Side-chain choices in a minibinder for Sinorhizobium fredii y4jC

The binder covers a surface of y4jC, an uncharacterized protein from Sinorhizobium fredii, made up of the exposed edge of a β-strand, the loop leading into that strand, and a largely hydrophobic patch where the sheet meets a helix. The binder itself is a miniprotein of 84 residues.

Target sequence: MIGPSRGLRIMVATQPVDFRRGMNGLVALVGSALLADPYCGDIFVFRAKRCDRLRCIYWDGSGMILSTKWLESGKFIFPPVKDGALHMSPEEFSLLVAGLDWTRVKRKPVKRPTKVA

Starting design: MVKRWLVTLPSGKRIVVAVEKIGEEVVVSFRDLDTGTILLFEFDPSNKGLSVRDLVLEAMRFYFFSEGLSEQLPKVRIRFLSSS

Predicted starting complex, target first:
């Protein structure tokens, strides 16, 4: 199996973030805003106020990785702004990242827990 | 210095992968030639124990995962484009 797809979770923060924050700022937000361990191997996704940018941060076992994507055209369809984070499946995540409608993926909503403790 | 490769997927999709080392940081970028969009990877400076090759391989795995292309990754063709 390849990298982050090994059954790790994907958590999408719903509140926009100022992308002038660097990697260390986003690591701090995982802890303070999502109440999660940034080193657990899960993928944490942040959005900008502008809907054409997103960032992912994750620990790969040896280092912290920050990925940033801009859409050349169109906009990401982000979850509604509300408390905490939304867990996404790999299928939902790839649709989100493509700027496509991930909300129509067949799933059972009761199975989308947050790890906010 | 920037090194670039053309990655061609079995589907025919083409992606330019670029690697630049800026001081001690490695930046890997992926440009989708169909849409023009770019995905950029920045690595924690503390990754000094990993080779550039290892970092590029991790970036490739994540890119293909995030784009929903994981099944095509083992079947890609890679061609060196330039070093500048």
């Amino acid at each position: 199996m390849i990298g982050p797809s090994r059954g790790l979770r994907i958590m999408v923060a719903t509140q926009p973030v100022d992308f002038r924050r660097g990697m260390n700022g986003l690591v701090a937000l995982v802890g303070s805003a999502l109440l999660a361990d940034p080193y657990c191997g899960d993928i944490f996704v942040f959005r900008a106020k502008r809907c054409d940018r997103l960032r992912c941060i994750y620990w790969d076992g040896s280092g912290m990785i920050l990925s940033t994507k801009w859409l050349e055209s169109g906009k990401f369809i982000f979850p509604p702004v509300k408390d905490g984070a939304l867990h996404m499946s790999p299928e939902e995540f790839s649709l989100l990242v493509a700027g496509l409608d991930w909300t129509r993926v067949k799933r059972k909503p009761v199975k989308r827990p947050t790890k906010v403790a | 210095m920037v090194k670039r490769w053309l990655v061609t997927l079995p589907s025919g999709k083409r992606i330019v992968v670029a690697v630049e080392k800026i001081g001690e940081e490695v930046v890997v970028s992926f440009r989708d030639l169909d849409t023009g969009t770019i995905l950029l990877f920045e690595f924690d400076p503390s990754n000094k124990g990993l080779s550039v090759r290892d970092l590029v391989l991790e970036a490739m795995r994540f890119y293909f995962f995030s784009e929903g292309l994981s099944e095509q990754l083992p079947k890609v063709r890679i061609r060196f484009l330039s070093s500048s």

All structures and binding outcomes here are computed predictions, and none has been tested by experiment.

In the starting design, the binder's fourth strand runs along the target's edge strand, with binder I38, L40 and E42 forming backbone hydrogen bonds to target W70, T68 and L66. The following binder loop meets target S62, G63 and M64. The binder's first helix lies across the sheet and places F62 and F65 on the patch around target I43 and F93. Each mutant is made from, and compared with, the working design, meaning the best design so far.

The D44M mutant, set against the working design, is predicted to be a weaker binder. Binder D44 sits in the loop just after the fourth strand, touching target M23 and M64 and forming a backbone hydrogen bond with M64. Methionine might seem a natural partner for these neighbours, but the mutant cannot be placed reliably on the target. The short, polar aspartate may help shape the loop, and it stays.

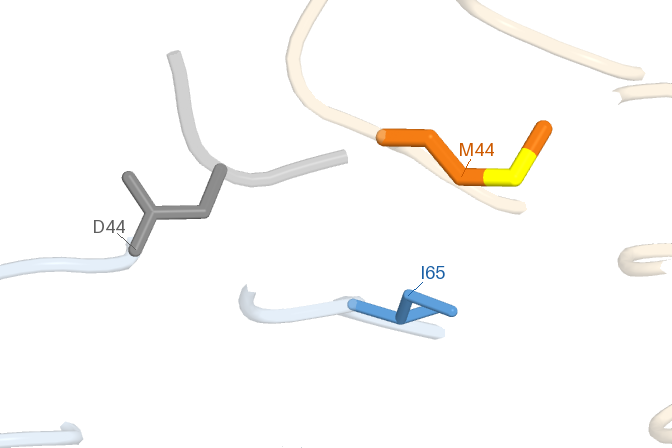
D44M near target I65, with the old binder laid onto the new pose, the old side chain in gray, the new one in orange and the target residue in blue. Only one of the repeated predictions is pictured each time, with dashes for its possible hydrogen bonds; only those that persist from model to model count as bonds in the text.

For the E42R mutant, we would expect binding to be weaker than the working design's. Binder E42 pairs its backbone with target L66 and rests against that residue. Arginine could in principle keep the pairing, yet the modelled complex becomes uncertain. Charge reversal is a possible cause, although the original contacts do not establish it.

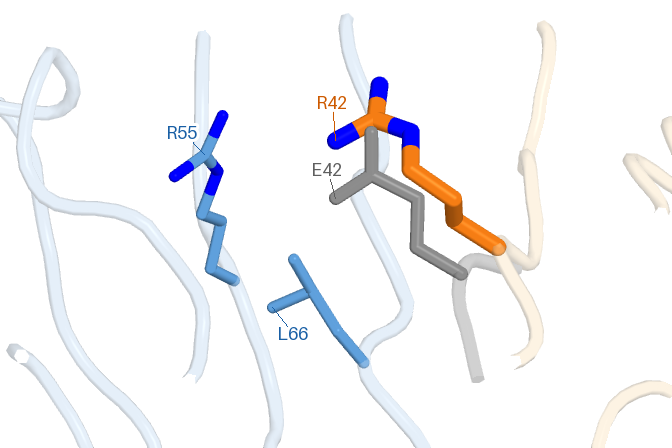
E42R, shown with target R55 and L66.

For F65N, the predicted effect on binding is unfavorable. From the binder's helix, F65 reaches the nonpolar target residues I10, I43, P90 and F93. The mutant has no dependable bound arrangement, presumably because a small amide covers this patch poorly and is costly to take out of water.

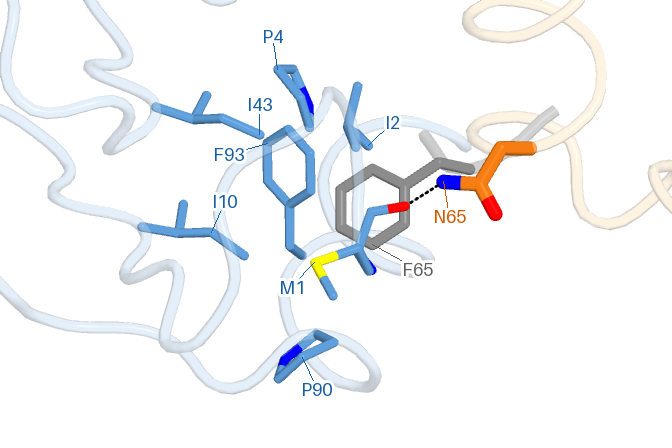
F65N, with target residues including I10, I43, P90 and F93.

The F41S mutant is assessed next, and its computed binding is weaker than that of the working design. Binder F41, in the pairing strand, lies against target S67. With serine there, the binder's position is no longer well defined. Losing the ring probably removes bulk that supports the junction between the strands.

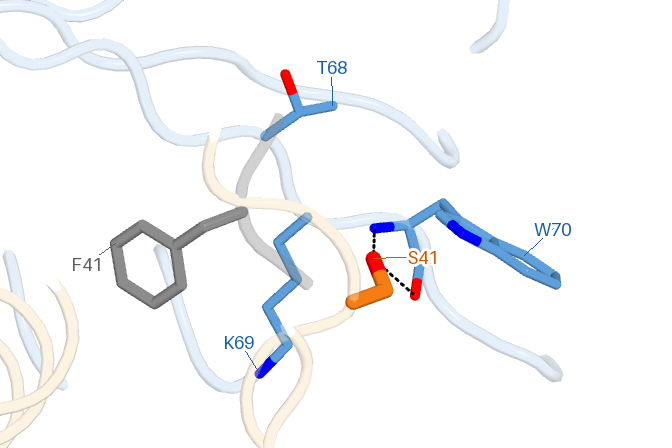
F41S, with the old binder laid onto the new pose and target T68, K69 and W70 drawn.

As a result of E58Y, predicted affinity decreases. Binder E58, on the helix, hydrogen-bonds to target Y58 and also touches target D60 and I65. Tyrosine removes the like-charge pairing with D60, but the model gives no trustworthy new contacts. The glutamate's fit and hydrogen bond may outweigh that repulsion.

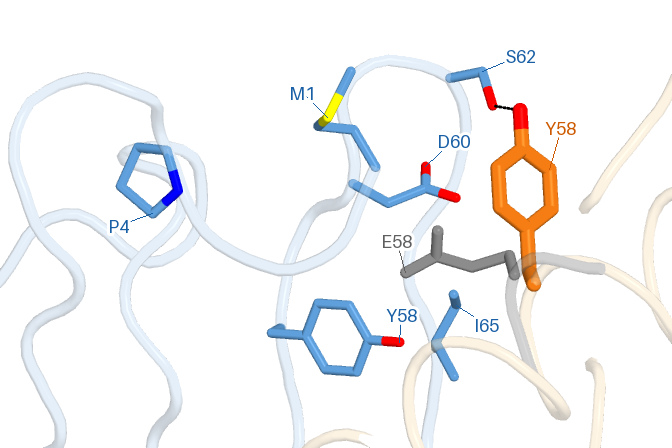
Binder mutation E58Y, with target residues including Y58, D60, S62 and I65.

The F62L mutant, compared with the working design, is modelled as a weaker binder. Binder F62 projects from the helix onto target I43, C56, Y58, S67 and F93, spanning sheet and helix. Leucine leaves the docking uncertain, which suggests that hydrophobicity without the ring's reach is not enough.

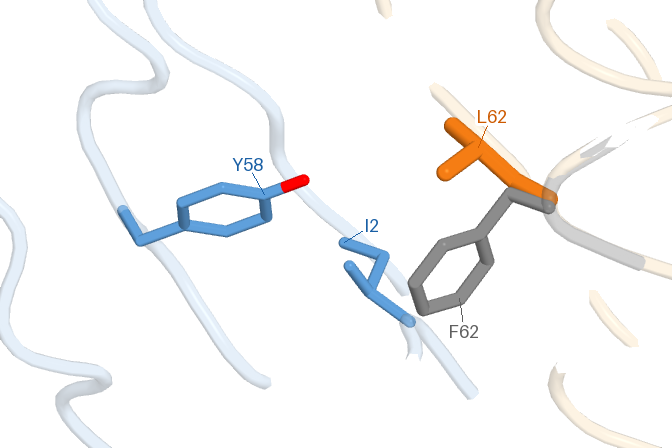
F62L, with the old binder laid onto the new pose and target I2 and Y58 drawn.

For F62H, we would expect weaker binding than the working design's. Histidine offers a flat ring to the same site around target I43 and F93, but a smaller and more polar one, and no reliable complex emerges. Together with leucine, it implies that the site prefers both size and nonpolar character. The starting sequence remains the working design.

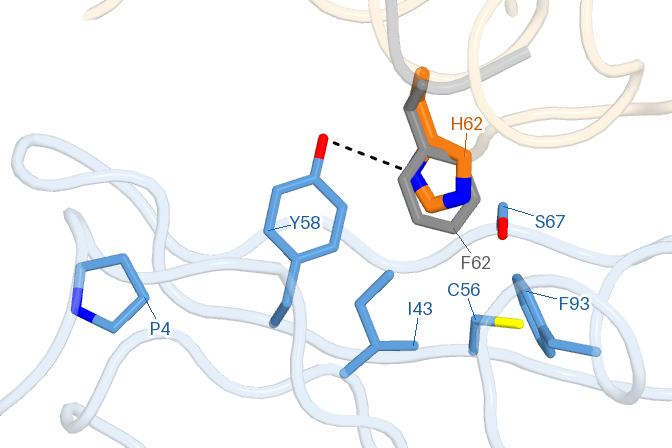
F62H, shown with target P4, I43, C56, Y58, S67 and F93.

For L39H, the predicted verdict on binding is strongly favorable. Binder L39, in the pairing strand, leans against target K69. Histidine keeps that contact and adds a hydrogen bond to target S67. The gain plausibly comes from giving the serine hydroxyl a polar partner, which leucine's side chain cannot do. L39H is carried forward.

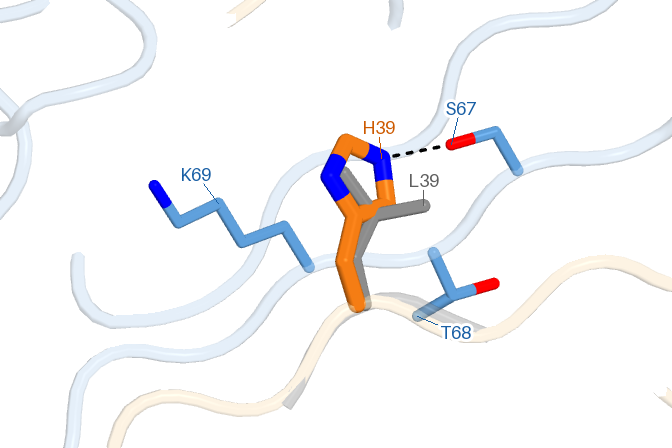
L39H, shown with target S67, T68 and K69.

The mutant assessed here is F41I, and its predicted binding is slightly weaker than that of the working design. Isoleucine suits a β-strand and still touches target S67, while binder R61 gains contacts with target G3 and P4, including a hydrogen bond to the P4 backbone. The contacts do not explain the small decline. F41 stays.

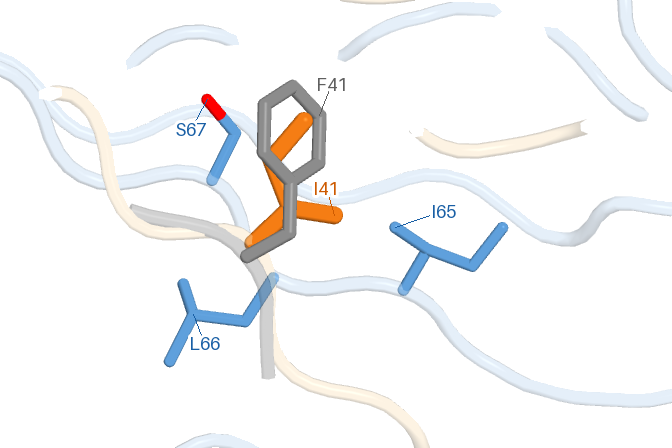
F41I, shown with target I65, L66 and S67.

With F65M, computed affinity holds. In the working design, binder F65 touches target L8, I10, I43, P90 and F93, of which methionine keeps only L8 and F93. Elsewhere, binder N47 gains a hydrogen bond to the backbone of target G63, and binder F62 loses contact with target S67. A sizeable nonpolar chain seems to serve where asparagine does not, but it brings no advantage and F65 is retained.

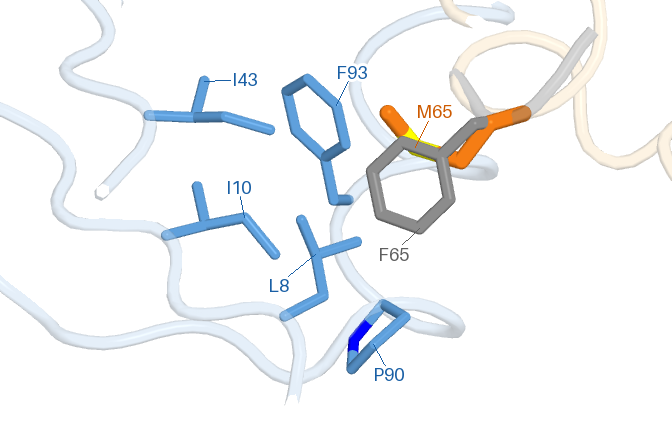
F65M, shown with target L8, I10, I43, P90 and F93.

The E67F mutant, set against the working design, is predicted to be a far weaker binder. Binder E67, on the helix, forms a salt bridge with target K69. Phenylalanine has no charge to offer the lysine, and the mutant's placement is unreliable. The salt bridge probably helps hold the helix against the target's edge strand.

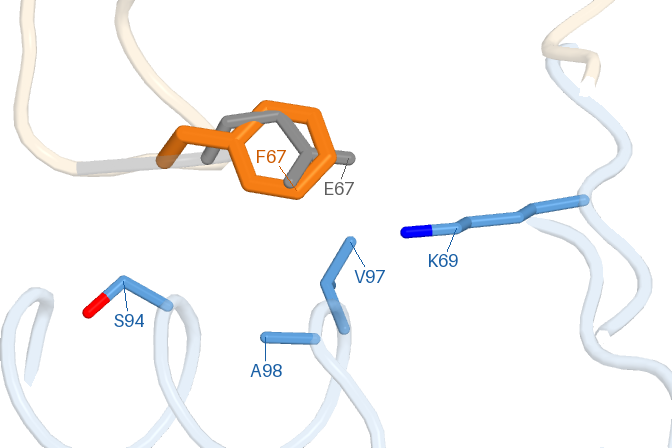
E67F, shown with target K69, S94, V97 and A98.

For I38L, we would expect binding to be slightly stronger than the working design's. At this binder strand position, both residues form a backbone hydrogen bond with target W70 and rest against it. The unchanged contacts leave the small gain unexplained. I38L joins L39H in the working design.

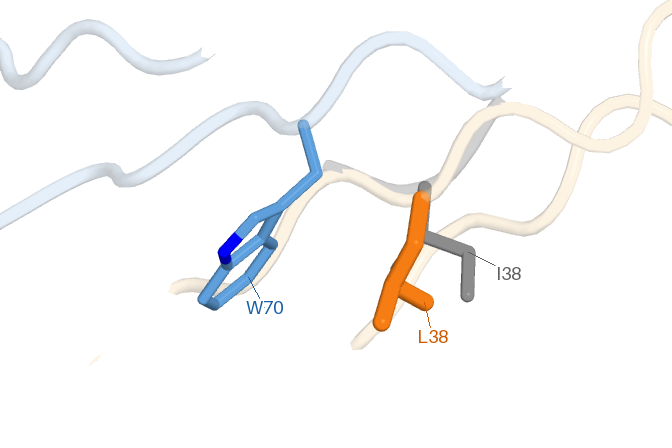
I38L, shown with target W70.

For D44W, the computed verdict on binding is strongly unfavorable. Tryptophan still touches target M23 but gives up both the packing and the backbone hydrogen bond with target M64. On the binder's helix, E58, F62 and F65 lose contact with target D60, S67 and I43, respectively, and new contacts with target I2, S62 and E72 evidently do not compensate. As with methionine, a larger hydrophobic residue in this loop may disturb how the whole binder sits.

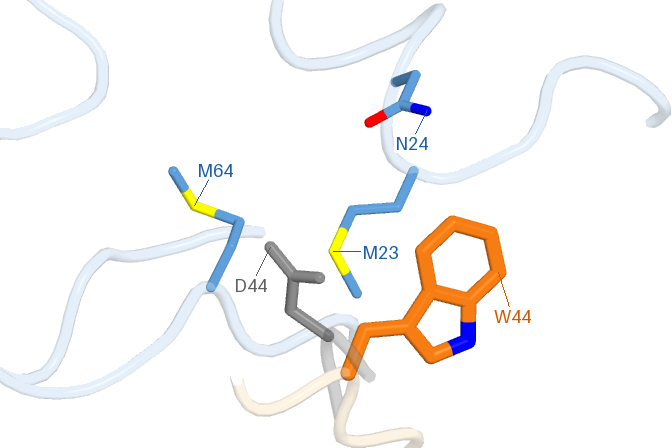
D44W, shown with target M23, N24 and M64.

The L50R mutant is assessed next, and its predicted binding is far stronger than that of the working design. Binder L50, in the loop before the helix, touches target S62. Arginine preserves this contact and forms a salt bridge with target D60. Nearby, binder S46 now meets target W59, and binder S46 and N47 both hydrogen-bond to the backbone of target M64. The positive charge may secure the loop while also offsetting the repulsion between target D60 and binder E58. L50R is carried forward.

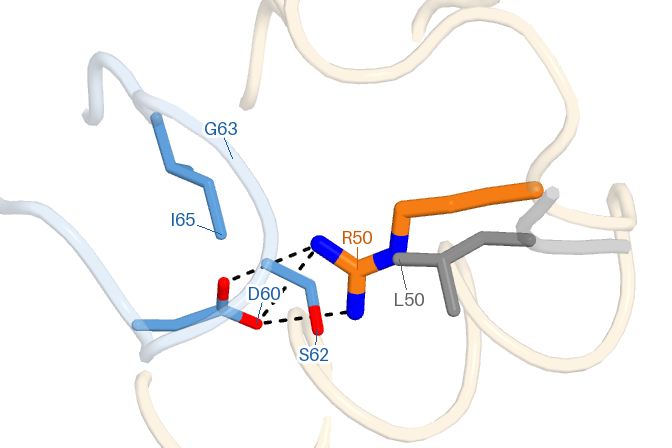
L50R, shown with target D60, S62, G63 and I65.

After F65Y, predicted affinity is about the same. Tyrosine keeps the ring's contacts with target I10, I43, P90 and F93, but not those that F65 now makes with P4 and L8. Binder R61 gains hydrogen bonds to target S5, and binder T37 shifts from target L71 to E72. The patch again appears to accept a different large, mostly nonpolar residue. F65 stays.

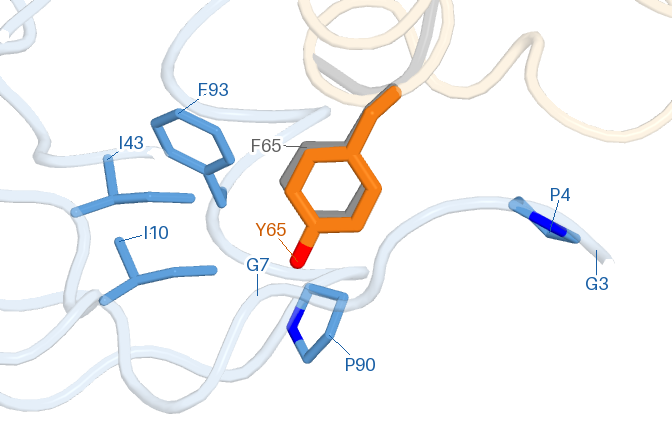
F65Y, with target residues including P4, I10, I43, P90 and F93.

The L38W mutant, compared with the working design, is modelled as an equivalent binder. Tryptophan keeps both the backbone bond and the packing with target W70, while binder H39 loses its hydrogen bond to target S67. Any benefit from the larger ring may be cancelled by that loss, or the bond may be only part of what H39 contributes. L38 is retained.

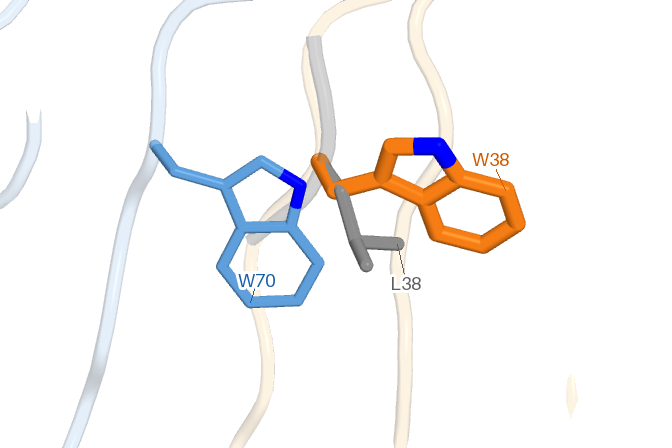
L38W, shown with target W70.

For F41I, now made in the design carrying L38 and R50, we would expect weaker binding than the working design's. Isoleucine again keeps the contact with target S67. Binder R31 gains a salt bridge with target E72, and binder E58 and R61 reach target I2, none of which accounts for the decline. Since serine and isoleucine both fall short, the size or shape of phenylalanine probably matters.

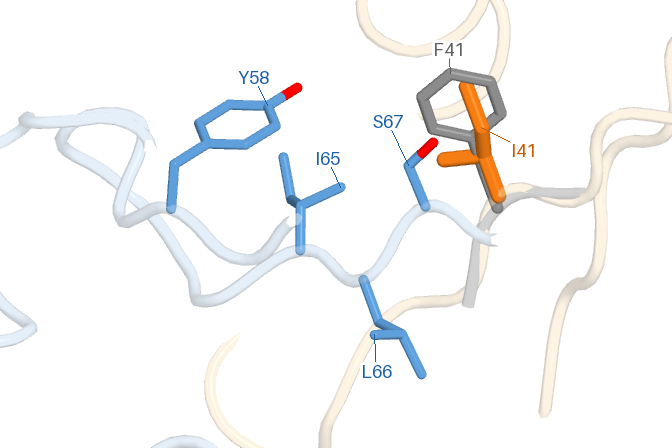
F41I, shown with target Y58, I65, L66 and S67.

For E58K, the predicted effect on binding is slightly unfavorable. Lysine replaces the repulsion from target D60 with a salt bridge and hydrogen-bonds to target S62, and further bonds form elsewhere with target M64 and S94. However, the hydrogen bond and packing with target Y58 disappear, and binder R50 loses its hold on D60 and S62. The lysine seems to displace the arginine from a partner it already serves. E58 stays.

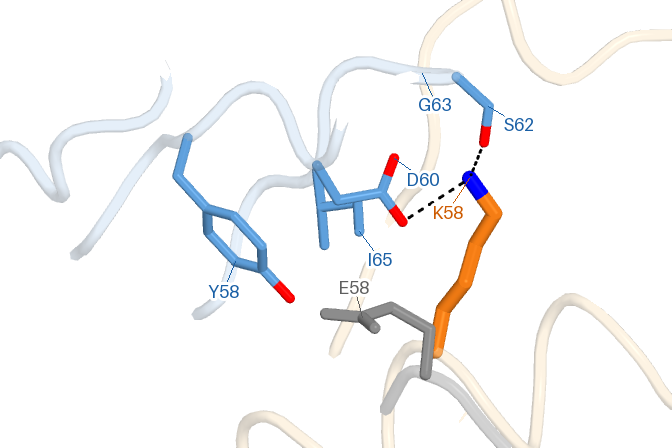
Binder mutation E58K, shown with target Y58, D60, S62, G63 and I65.

The mutant assessed here is R50H, and its computed binding is weaker than that of the working design. Histidine hydrogen-bonds to target D60 and S62, but the salt bridge is gone. Binder S46 loses its contacts with target W59 and M64, and binder T37 leaves target L71, although new contacts form with target I2 and S62. A shorter, mostly neutral side chain apparently anchors the loop less well than arginine.

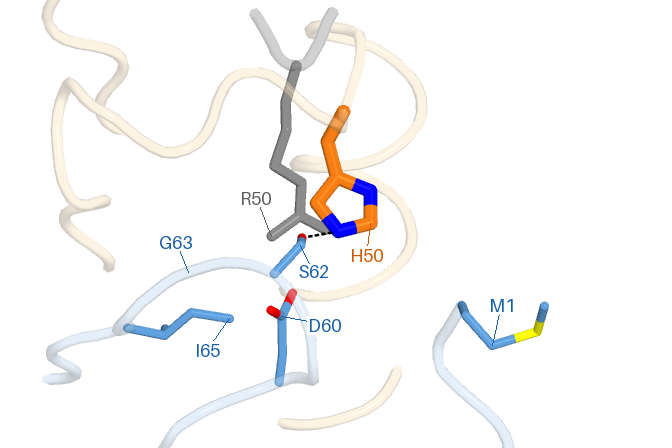
R50H, with target residues including D60, S62, G63 and I65.

The best design of the series carries I38L, L39H and L50R. It is predicted to bind far better than the starting design, and its interface is modelled with confidence.

Final design: MVKRWLVTLPSGKRIVVAVEKIGEEVVVSFRDLDTGTLHLFEFDPSNKGRSVRDLVLEAMRFYFFSEGLSEQLPKVRIRFLSSS

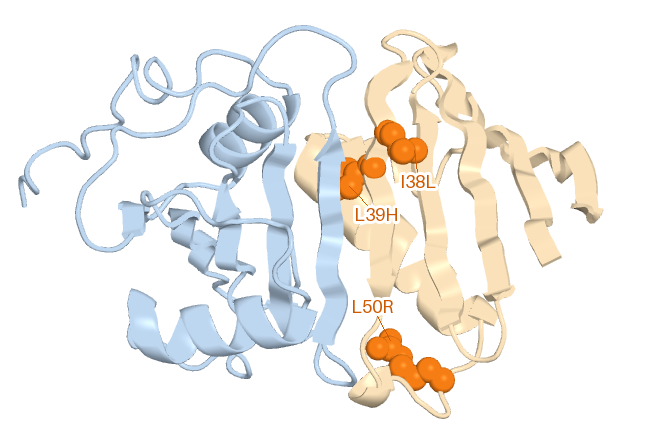
The whole final complex, with the target in pale blue, the binder in pale orange and the side chains changed by I38L, L39H and L50R as orange spheres.

Against this target, the predictions favor a binder strand whose backbone pairs with target W70, T68 and L66. Along that strand they prefer histidine at binder position 39 and phenylalanine at 41, both beside target S67, and glutamate over arginine at 42. Position 38 is more permissive, with leucine slightly ahead of isoleucine and tryptophan level with leucine. In the binder's loop, they favor a small aspartate at 44 and a long, positive arginine at 50 to reach target D60.

On the binder's helix, the predictions favor phenylalanine at 62 and a large, mostly nonpolar residue at 65, whether phenylalanine, methionine or tyrosine, to cover the patch around target F93. Glutamates flank these residues, at 58 to hydrogen-bond with target Y58 and at 67 to pair with target K69. The changes to avoid, as modelled, are bulky hydrophobic residues at 44, smaller side chains at 41 or 62, a small polar residue at 65, loss of the acid at 67, and a second positive charge that competes with binder R50 for target D60.